# Fitting a nanobody to a DUF3168 protein

How does a binder grip a surface that is part oily and part charged? This site on the DUF3168 domain-containing protein from Odoribacter splanchnicus consists mostly of strands, with hydrophobic side chains set among lysines and acidic residues. Covering the former risks stripping water from the latter without offering them new partners.

The target: MKQEISTLIYDTLKGIVEIYPVLADVEDSKNLPVPYAIYQLKESGNKTKETVKKVYDTGIFIVTDTYEIAWEIIHKVEEAINLLDRSSICVSAITGEVKYDGEDRRYVGEMSFTIKKL

The starting nanobody: DVQLVESGGGLVQPGGSLRLSCAASGRTDSIKAMGWFRQAPGKEREFVVAISRLGITVDAVSLEGRFTISRDNAKNTVYLQINSLRPEDTAVYYCASSRSPLRWRSGSEGAYNYWGQGTLVTVSS

Predicted starting complex, target first:
Amino acid sequence: MKQEISTLIYDTLKGIVEIYPVLADVEDSKNLPVPYAIYQLKESGNKTKETVKKVYDTGIFIVTDTYEIAWEIIHKVEEAINLLDRSSICVSAITGEVKYDGEDRRYVGEMSFTIKKL
Amino acid sequence: DVQLVESGGGLVQPGGSLRLSCAASGRTDSIKAMGWFRQAPGKEREFVVAISRLGITVDAVSLEGRFTISRDNAKNTVYLQINSLRPEDTAVYYCASSRSPLRWRSGSEGAYNYWGQGTLVTVSS
Repeated sequence: MKQEISTLIYDTLKGIVEIYPVLADVEDSKNLPVPYAIYQLKESGNKTKETVKKVYDTGIFIVTDTYEIAWEIIHKVEEAINLLDRSSICVSAITGEVKYDGEDRRYVGEMSFTIKKL
Repeated sequence: DVQLVESGGGLVQPGGSLRLSCAASGRTDSIKAMGWFRQAPGKEREFVVAISRLGITVDAVSLEGRFTISRDNAKNTVYLQINSLRPEDTAVYYCASSRSPLRWRSGSEGAYNYWGQGTLVTVSS
């Protein structure tokens, strides 16, 4: 189930932006071609006598050369993620912001949202 | 400059719970993430958990989810809830903040720019 959601997010992002693993070496990552994105997925939920509800807290970090491209990609990702909101998947709490990283001289778009699946 | 003040440390029995607080002041607009590290006697300081301004969290896998971070943006404060306390959780707990929008996720001390003085948690029978 977590892998199914991870694959869904990956497939959604790969059509919009280049994806790299979260644990890439920091020194080498400074020279990666932009734009690219990193996503993370955190599963939560408890097993009980009732149906187990799984909640996935998703973070996406988008690295770009310009403020405008960061927002452009955020909006494309938001549109694509909203299309996942259907009868079997609920997407909520989509937020985003863009910050400048003076050390790496890159803009970083951060997006956060929640996925629920039954 | 960012100033971080921890509180809530103390003596607790095994199996108990404790909630630590860290209040940030100063140039809080520069904070991209806040988190917790700990240092047990005779050990290296280790990453516990951190949270971004938007609520994205990263935690150390070895801690098995017993540590939960939350934030109150209105107070520029983060909280660490520690459940099912064990004697090995005895440590000085440090609050830290990062101005880096990406590197804070590594849990490396080098990704954190400002540090609190620490608060002692002792777990003993």

All structures and substitution effects here are inferred from computer predictions rather than measured. Numbering is sequential along each chain, not by an antibody scheme.

At the start, the nanobody's CDR2 loop lies across target Gln40, Lys42, Glu97 and Glu110, while CDR3 gathers around target Phe61 and reaches Glu103. Each round modifies the parent, the best design so far, and is compared with it.

## Round 1: R105W

The predicted effect of R105W is strongly negative. Binder Arg105, in CDR3, rests against target Phe61, but with tryptophan the nanobody cannot be placed reliably. Pairing aromatic rings is often useful, though the rigid indole may be too broad for this spot.

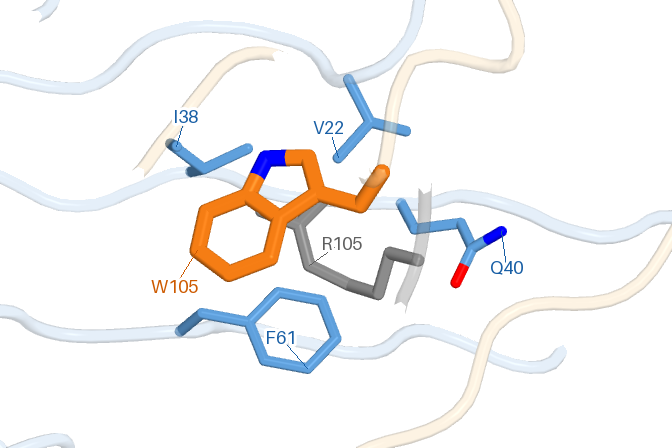
R105W with target Val22, Ile38, Gln40 and Phe61, showing the old side chain in gray, the new in orange and the target's residues in blue. The close-ups each come from a single predicted structure, whose polar contacts are dashed; a bond that most other predictions lack is treated as absent in the text.

## Round 2: R103T

R103T is computed to be highly unfavorable. Arg103 in CDR3 only grazes target Glu103 and Asp104, yet threonine leaves no dependable model of the complex. Such light contacts explain little, although losing a positive charge near acidic residues could matter.

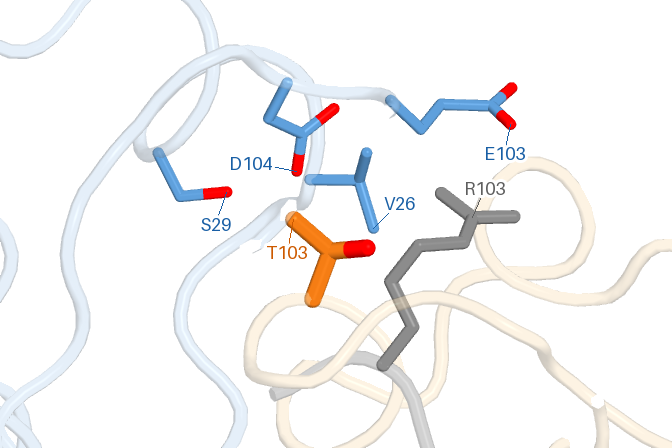
R103T with target Val26, Ser29, Glu103 and Asp104.

## Round 3: P101L

P101L has a large negative predicted effect. Pro101 in CDR3 sits against target Asp101 and Val108, whereas the leucine variant's placement is uncertain. Its branched side chain may fit poorly there.

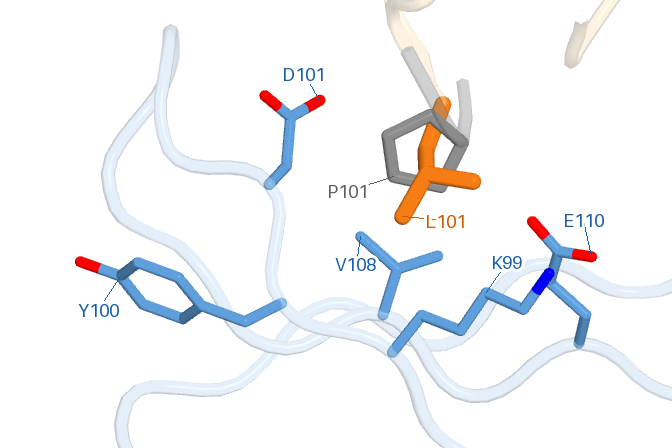
P101L with target Lys99, Asp101 and Val108.

## Round 4: K32M/I56T

K32M/I56T is computed to be favorable and becomes the parent. In CDR1, Met32 keeps the contact Lys32 made with target Lys99, without pairing positive charges. In CDR2, Ile56 lay against target Gly59, Phe61, Glu110 and Ser112; Thr56 touches Gln40 and Phe61 and hydrogen-bonds to Glu110. Binder Leu102 also gains contact with target Val108. Either reduced repulsion or a hydroxyl partner for the glutamate could help, and this round cannot separate them.

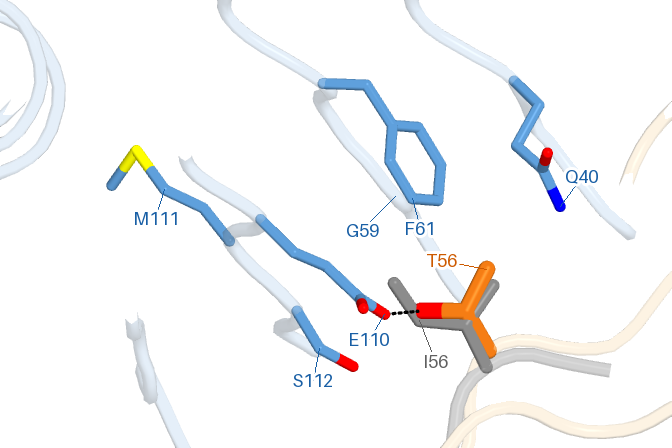
I56T with target Gln40, Gly59, Phe61 and Glu110.

## Round 5: P101M

The predicted effect of P101M is positive, so it is carried forward. Like the parent's proline, binder Met101 contacts target Lys99, Asp101 and Val108, and it adds a backbone hydrogen bond to Asp101. Binder Ser100 loses its hydrogen bond to that aspartate, while binder Leu54 gains a backbone hydrogen bond to target Ser112.

Replacing proline frees a backbone NH, but leucine offered that too. Methionine's flexible, unbranched shape probably makes the difference.

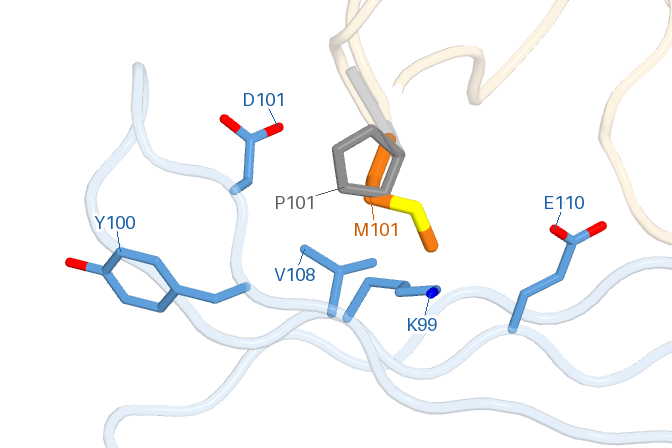
P101M with target Lys99, Asp101 and Val108.

## Round 6: V58I

V58I is computed to be essentially neutral and is not kept. Either side chain at this CDR2 position merely brushes target Gln40, so the extra carbon seems to have little to do. A new contact between binder Leu54 and target Thr95 brings no evident gain.

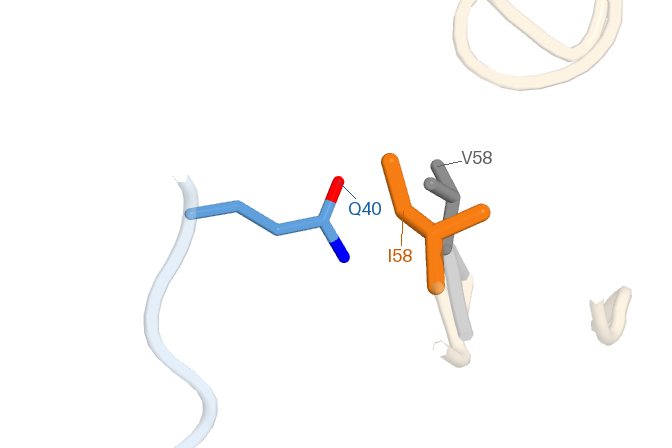
V58I beside target Gln40.

## Round 7: T56S/S100Y

For T56S/S100Y, the predicted effect is sharply negative. Binder Thr56 touches target Gln40 and Phe61 and hydrogen-bonds to Glu110, while Ser100 in CDR3 skims target Asp101. The variant has no trustworthy placement. Serine keeps the hydroxyl but loses a methyl group, and tyrosine adds considerable bulk; either could be responsible.

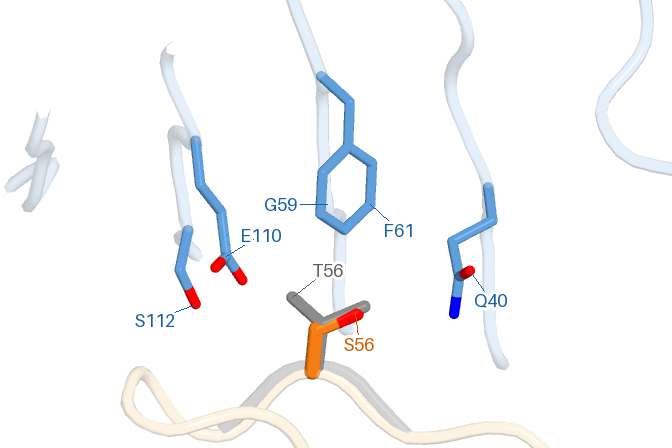
T56S, laid onto the parent's pose, with target Gln40, Phe61 and Glu110.

## Round 8: L102I

L102I is computed to be strongly unfavorable. Leu102 in CDR3 leans on target Phe61 and Val108. Isoleucine keeps both and reaches Val63, but the nanobody shifts, gaining contacts with target Val22 and Leu23. Binder Met32 leaves target Lys99, binder Ser52 loses its hydrogen bond to target Glu110, and binder Arg53 loses its salt bridge to target Glu97. Moving a branch closer to the backbone apparently disturbs the fit of the other loops.

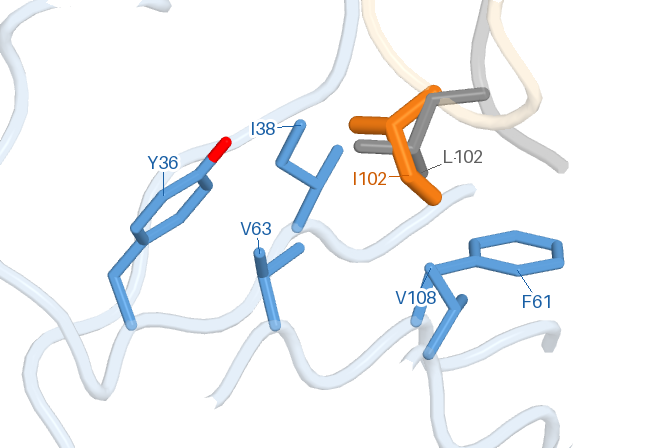
L102I with target Ile38, Phe61, Val63 and Val108.

## Round 9: L54F

A large negative effect is predicted for L54F. Leu54 in CDR2 covers target Gly96, Glu97 and Glu110 and makes a backbone hydrogen bond to Ser112. With phenylalanine, no convincing arrangement emerges. Glycine lets a neighbor approach the strand closely, and leucine may suit that space better than a flat ring.

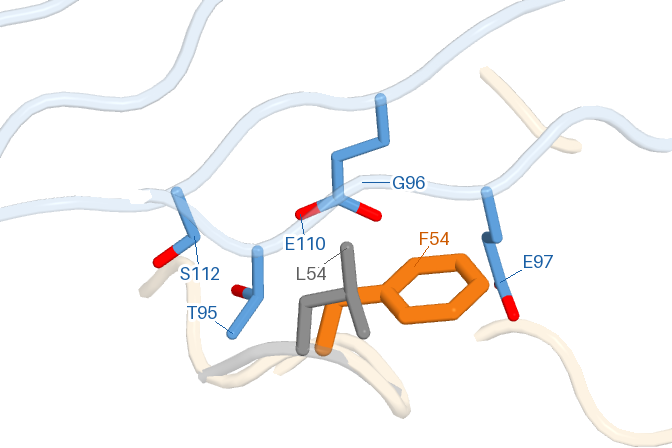
L54F, laid onto the parent's pose, with target Gly96, Glu97, Glu110 and Ser112.

## Round 10: R99H

R99H is computed to be unfavorable. Arg99 in CDR3 forms a salt bridge with target Glu103. Histidine still touches the glutamate and hydrogen-bonds to it, but is mostly uncharged at neutral pH. The loss of charge attraction is the likely cost.

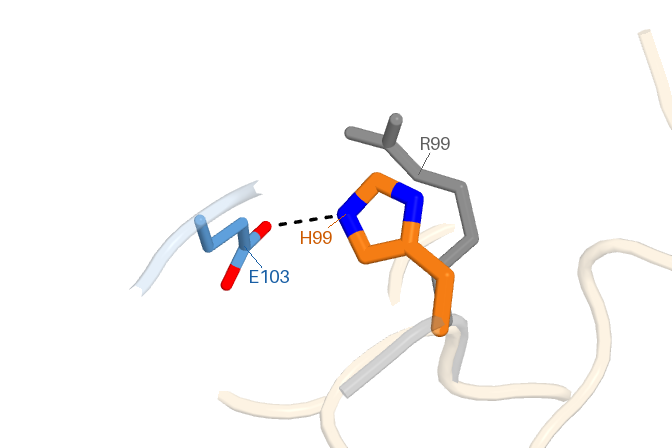
R99H beside target Glu103.

## Round 11: D59R

The predicted effect of D59R is strongly negative. Asp59 in CDR2 is only lightly in contact with target Lys42 in this parent, and arginine finds no stable partner. The nanobody moves, adding CDR3 contacts with target Glu103 and Asp104 while losing the Met32, Ser52 and Arg53 interactions that it lost in round 8. Repulsion from target Lys42 may drive the move.

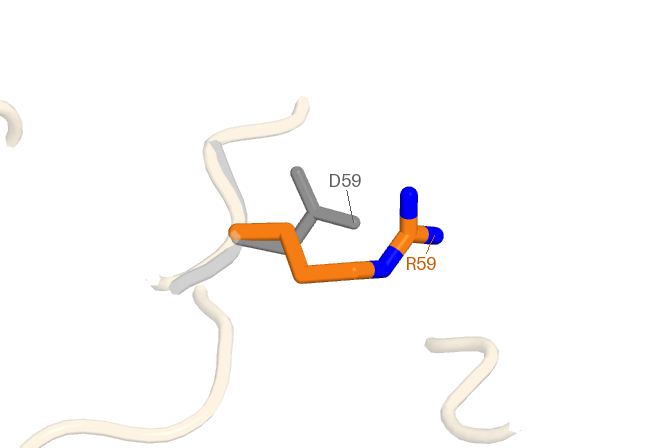
D59R, with the old binder laid onto the new pose and no target residue close enough to draw.

## Round 12: R105M

R105M is computed to be favorable and joins the parent. Binder Met105 retains arginine's contact with target Phe61 and adds Val22, while binder Thr56 now reaches target Gly59. A slender, uncharged chain appears to suit this hydrophobic patch better than charged arginine or bulky tryptophan.

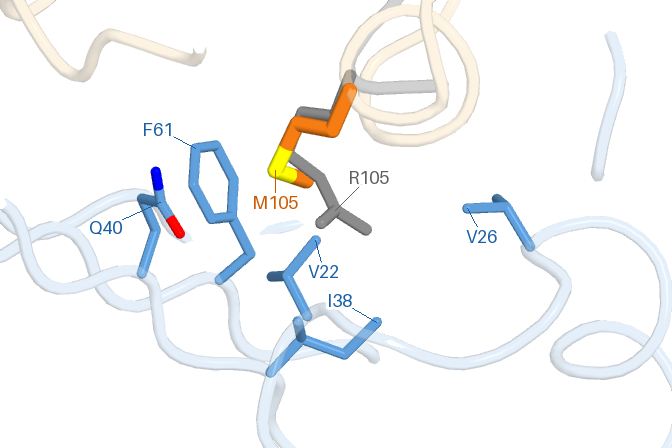
R105M with target Val22, Ile38 and Phe61.

## Round 13: L54F

On the new parent, L54F has a strongly negative predicted effect. Binder Leu54's contacts with target Gly96, Glu97, Glu110 and Ser112 give way to a glancing touch on Lys99. The nanobody slides, gaining contacts with target Val22 and Leu23 but again breaking its Met32, Ser52 and Arg53 interactions. The change in CDR3 evidently does not rescue the ring.

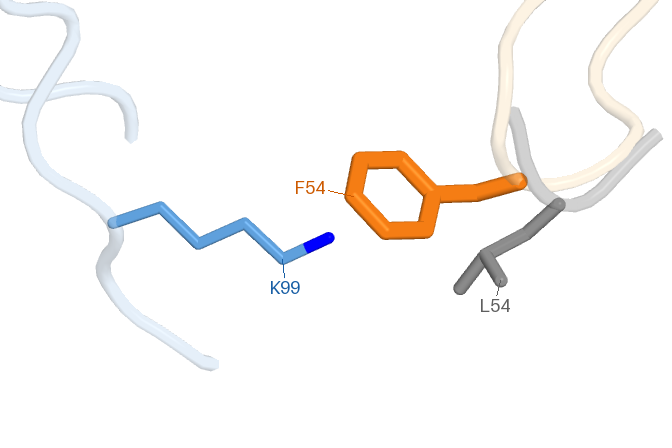
L54F near target Lys99, with the old binder laid onto the new pose.

## Round 14: R53H/V58H

R53H/V58H is computed to be very unfavorable. Arg53 in CDR2 lies against target Glu97 and Lys99, salt-bridging the first despite the like charge of the second. His53 touches both but replaces the bridge with a hydrogen bond. Binder His58, like valine, hardly reaches target Gln40.

Binder Ile31 gains a backbone hydrogen bond to target Lys99, but binder Leu54 and Thr56 lose their links to target Ser112 and Gln40, respectively. The missing salt bridge is a plausible cause, though neither substitution is tested alone.

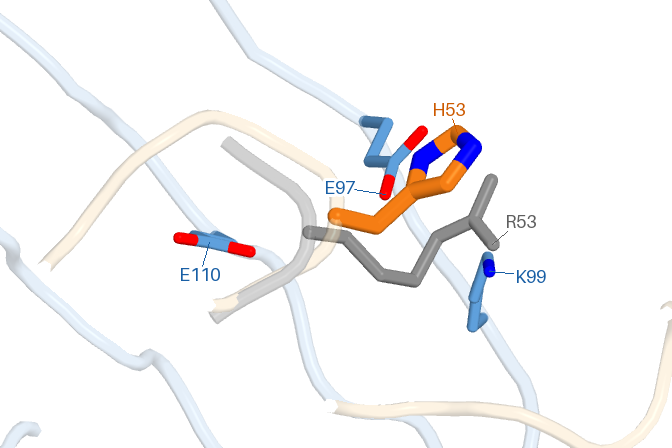
R53H with target Glu97, Lys99 and Glu110.

## Round 15: R53S/L54F

The predicted effect of R53S/L54F is heavily negative. Binder Ser53 hydrogen-bonds to target Lys99 but gives up the bridge to Glu97. Binder Phe54 covers leucine's old partners plus target Thr95 and Met111, without the backbone hydrogen bond to Ser112. Binder Thr56 comes away from target Gln40 and Gly59. The ring's wider footprint does not appear to repay these losses.

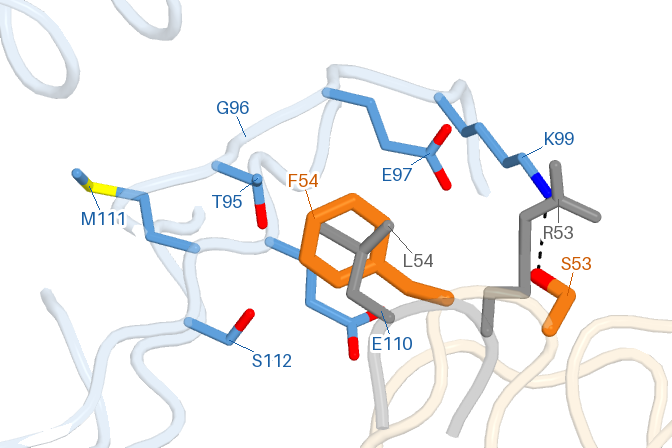
R53S/L54F with target Thr95, Glu97, Lys99, Glu110 and Ser112.

## Round 16: L54N/R103D

L54N/R103D is computed to be strongly unfavorable. Binder Asn54 loses leucine's seat on the strands and only skims target Lys99 and Glu110. In this parent, binder Arg103 salt-bridges target Glu27 and Glu103, despite nearby Lys30. Aspartate touches that lysine but forfeits the bridges and approaches the like charge of target Asp104. The nanobody shifts and loses its Met32, Ser52 and Arg53 interactions. Both substitutions could contribute.

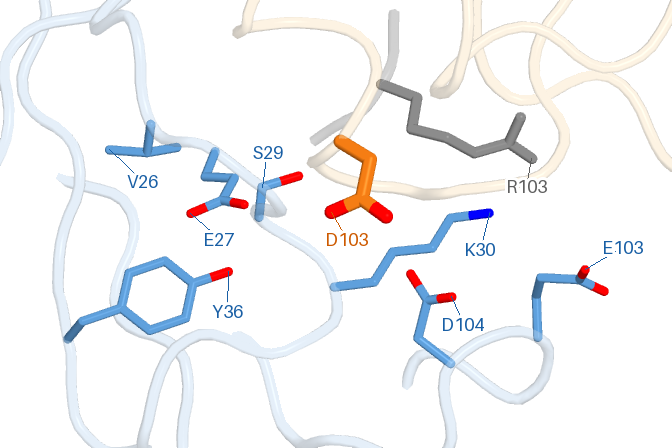
R103D with target Glu27, Lys30, Glu103 and Asp104.

## The resulting design: K32M/I56T/P101M/R105M

The best design is the parent from round 12. Its substitutions together are computed to be strongly favorable relative to the start, and its interface is predicted with confidence.

Its sequence: DVQLVESGGGLVQPGGSLRLSCAASGRTDSIMAMGWFRQAPGKEREFVVAISRLGTTVDAVSLEGRFTISRDNAKNTVYLQINSLRPEDTAVYYCASSRSMLRWMSGSEGAYNYWGQGTLVTVSS

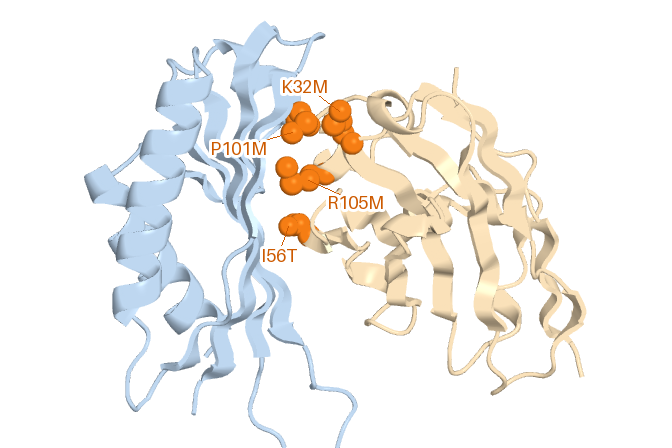
The final complex, with the target pale blue, the binder pale orange and the K32M/I56T/P101M/R105M side chains as orange spheres.

## What this target wants

The predictions favor hydrophobic side chains of particular shapes. Flexible methionine suits binder position 101, over target Val108, and position 105, against target Val22 and Phe61. Leucine is preferred at binder position 54, over target Gly96, and at 102, against target Ile38 and Phe61.

Around these, the predictions favor matched polar partners. Binder Ser52 and Thr56 hydrogen-bond to target Glu110, and binder Thr57 to target Gln40 and Lys42, with binder Asp59 salt-bridging the same lysine. The binder's arginines meet the target's glutamates: Arg53 with Glu97, Arg99 with Glu103, and Arg103 with Glu27 and Glu103. Uncharged binder Met32 beside target Lys99 is favored together with Thr56, though their separate contributions are unknown.

On the binder, the predictions argue against phenylalanine at 54, tryptophan at 105, leucine at 101 and isoleucine at 102, as well as removing the charge at 99 or 103 or reversing it at 59. They also favor keeping the nanobody in place: every variant that shifts and loses its links to target Glu97, Lys99 and Glu110 fares far worse, whatever contacts it gains.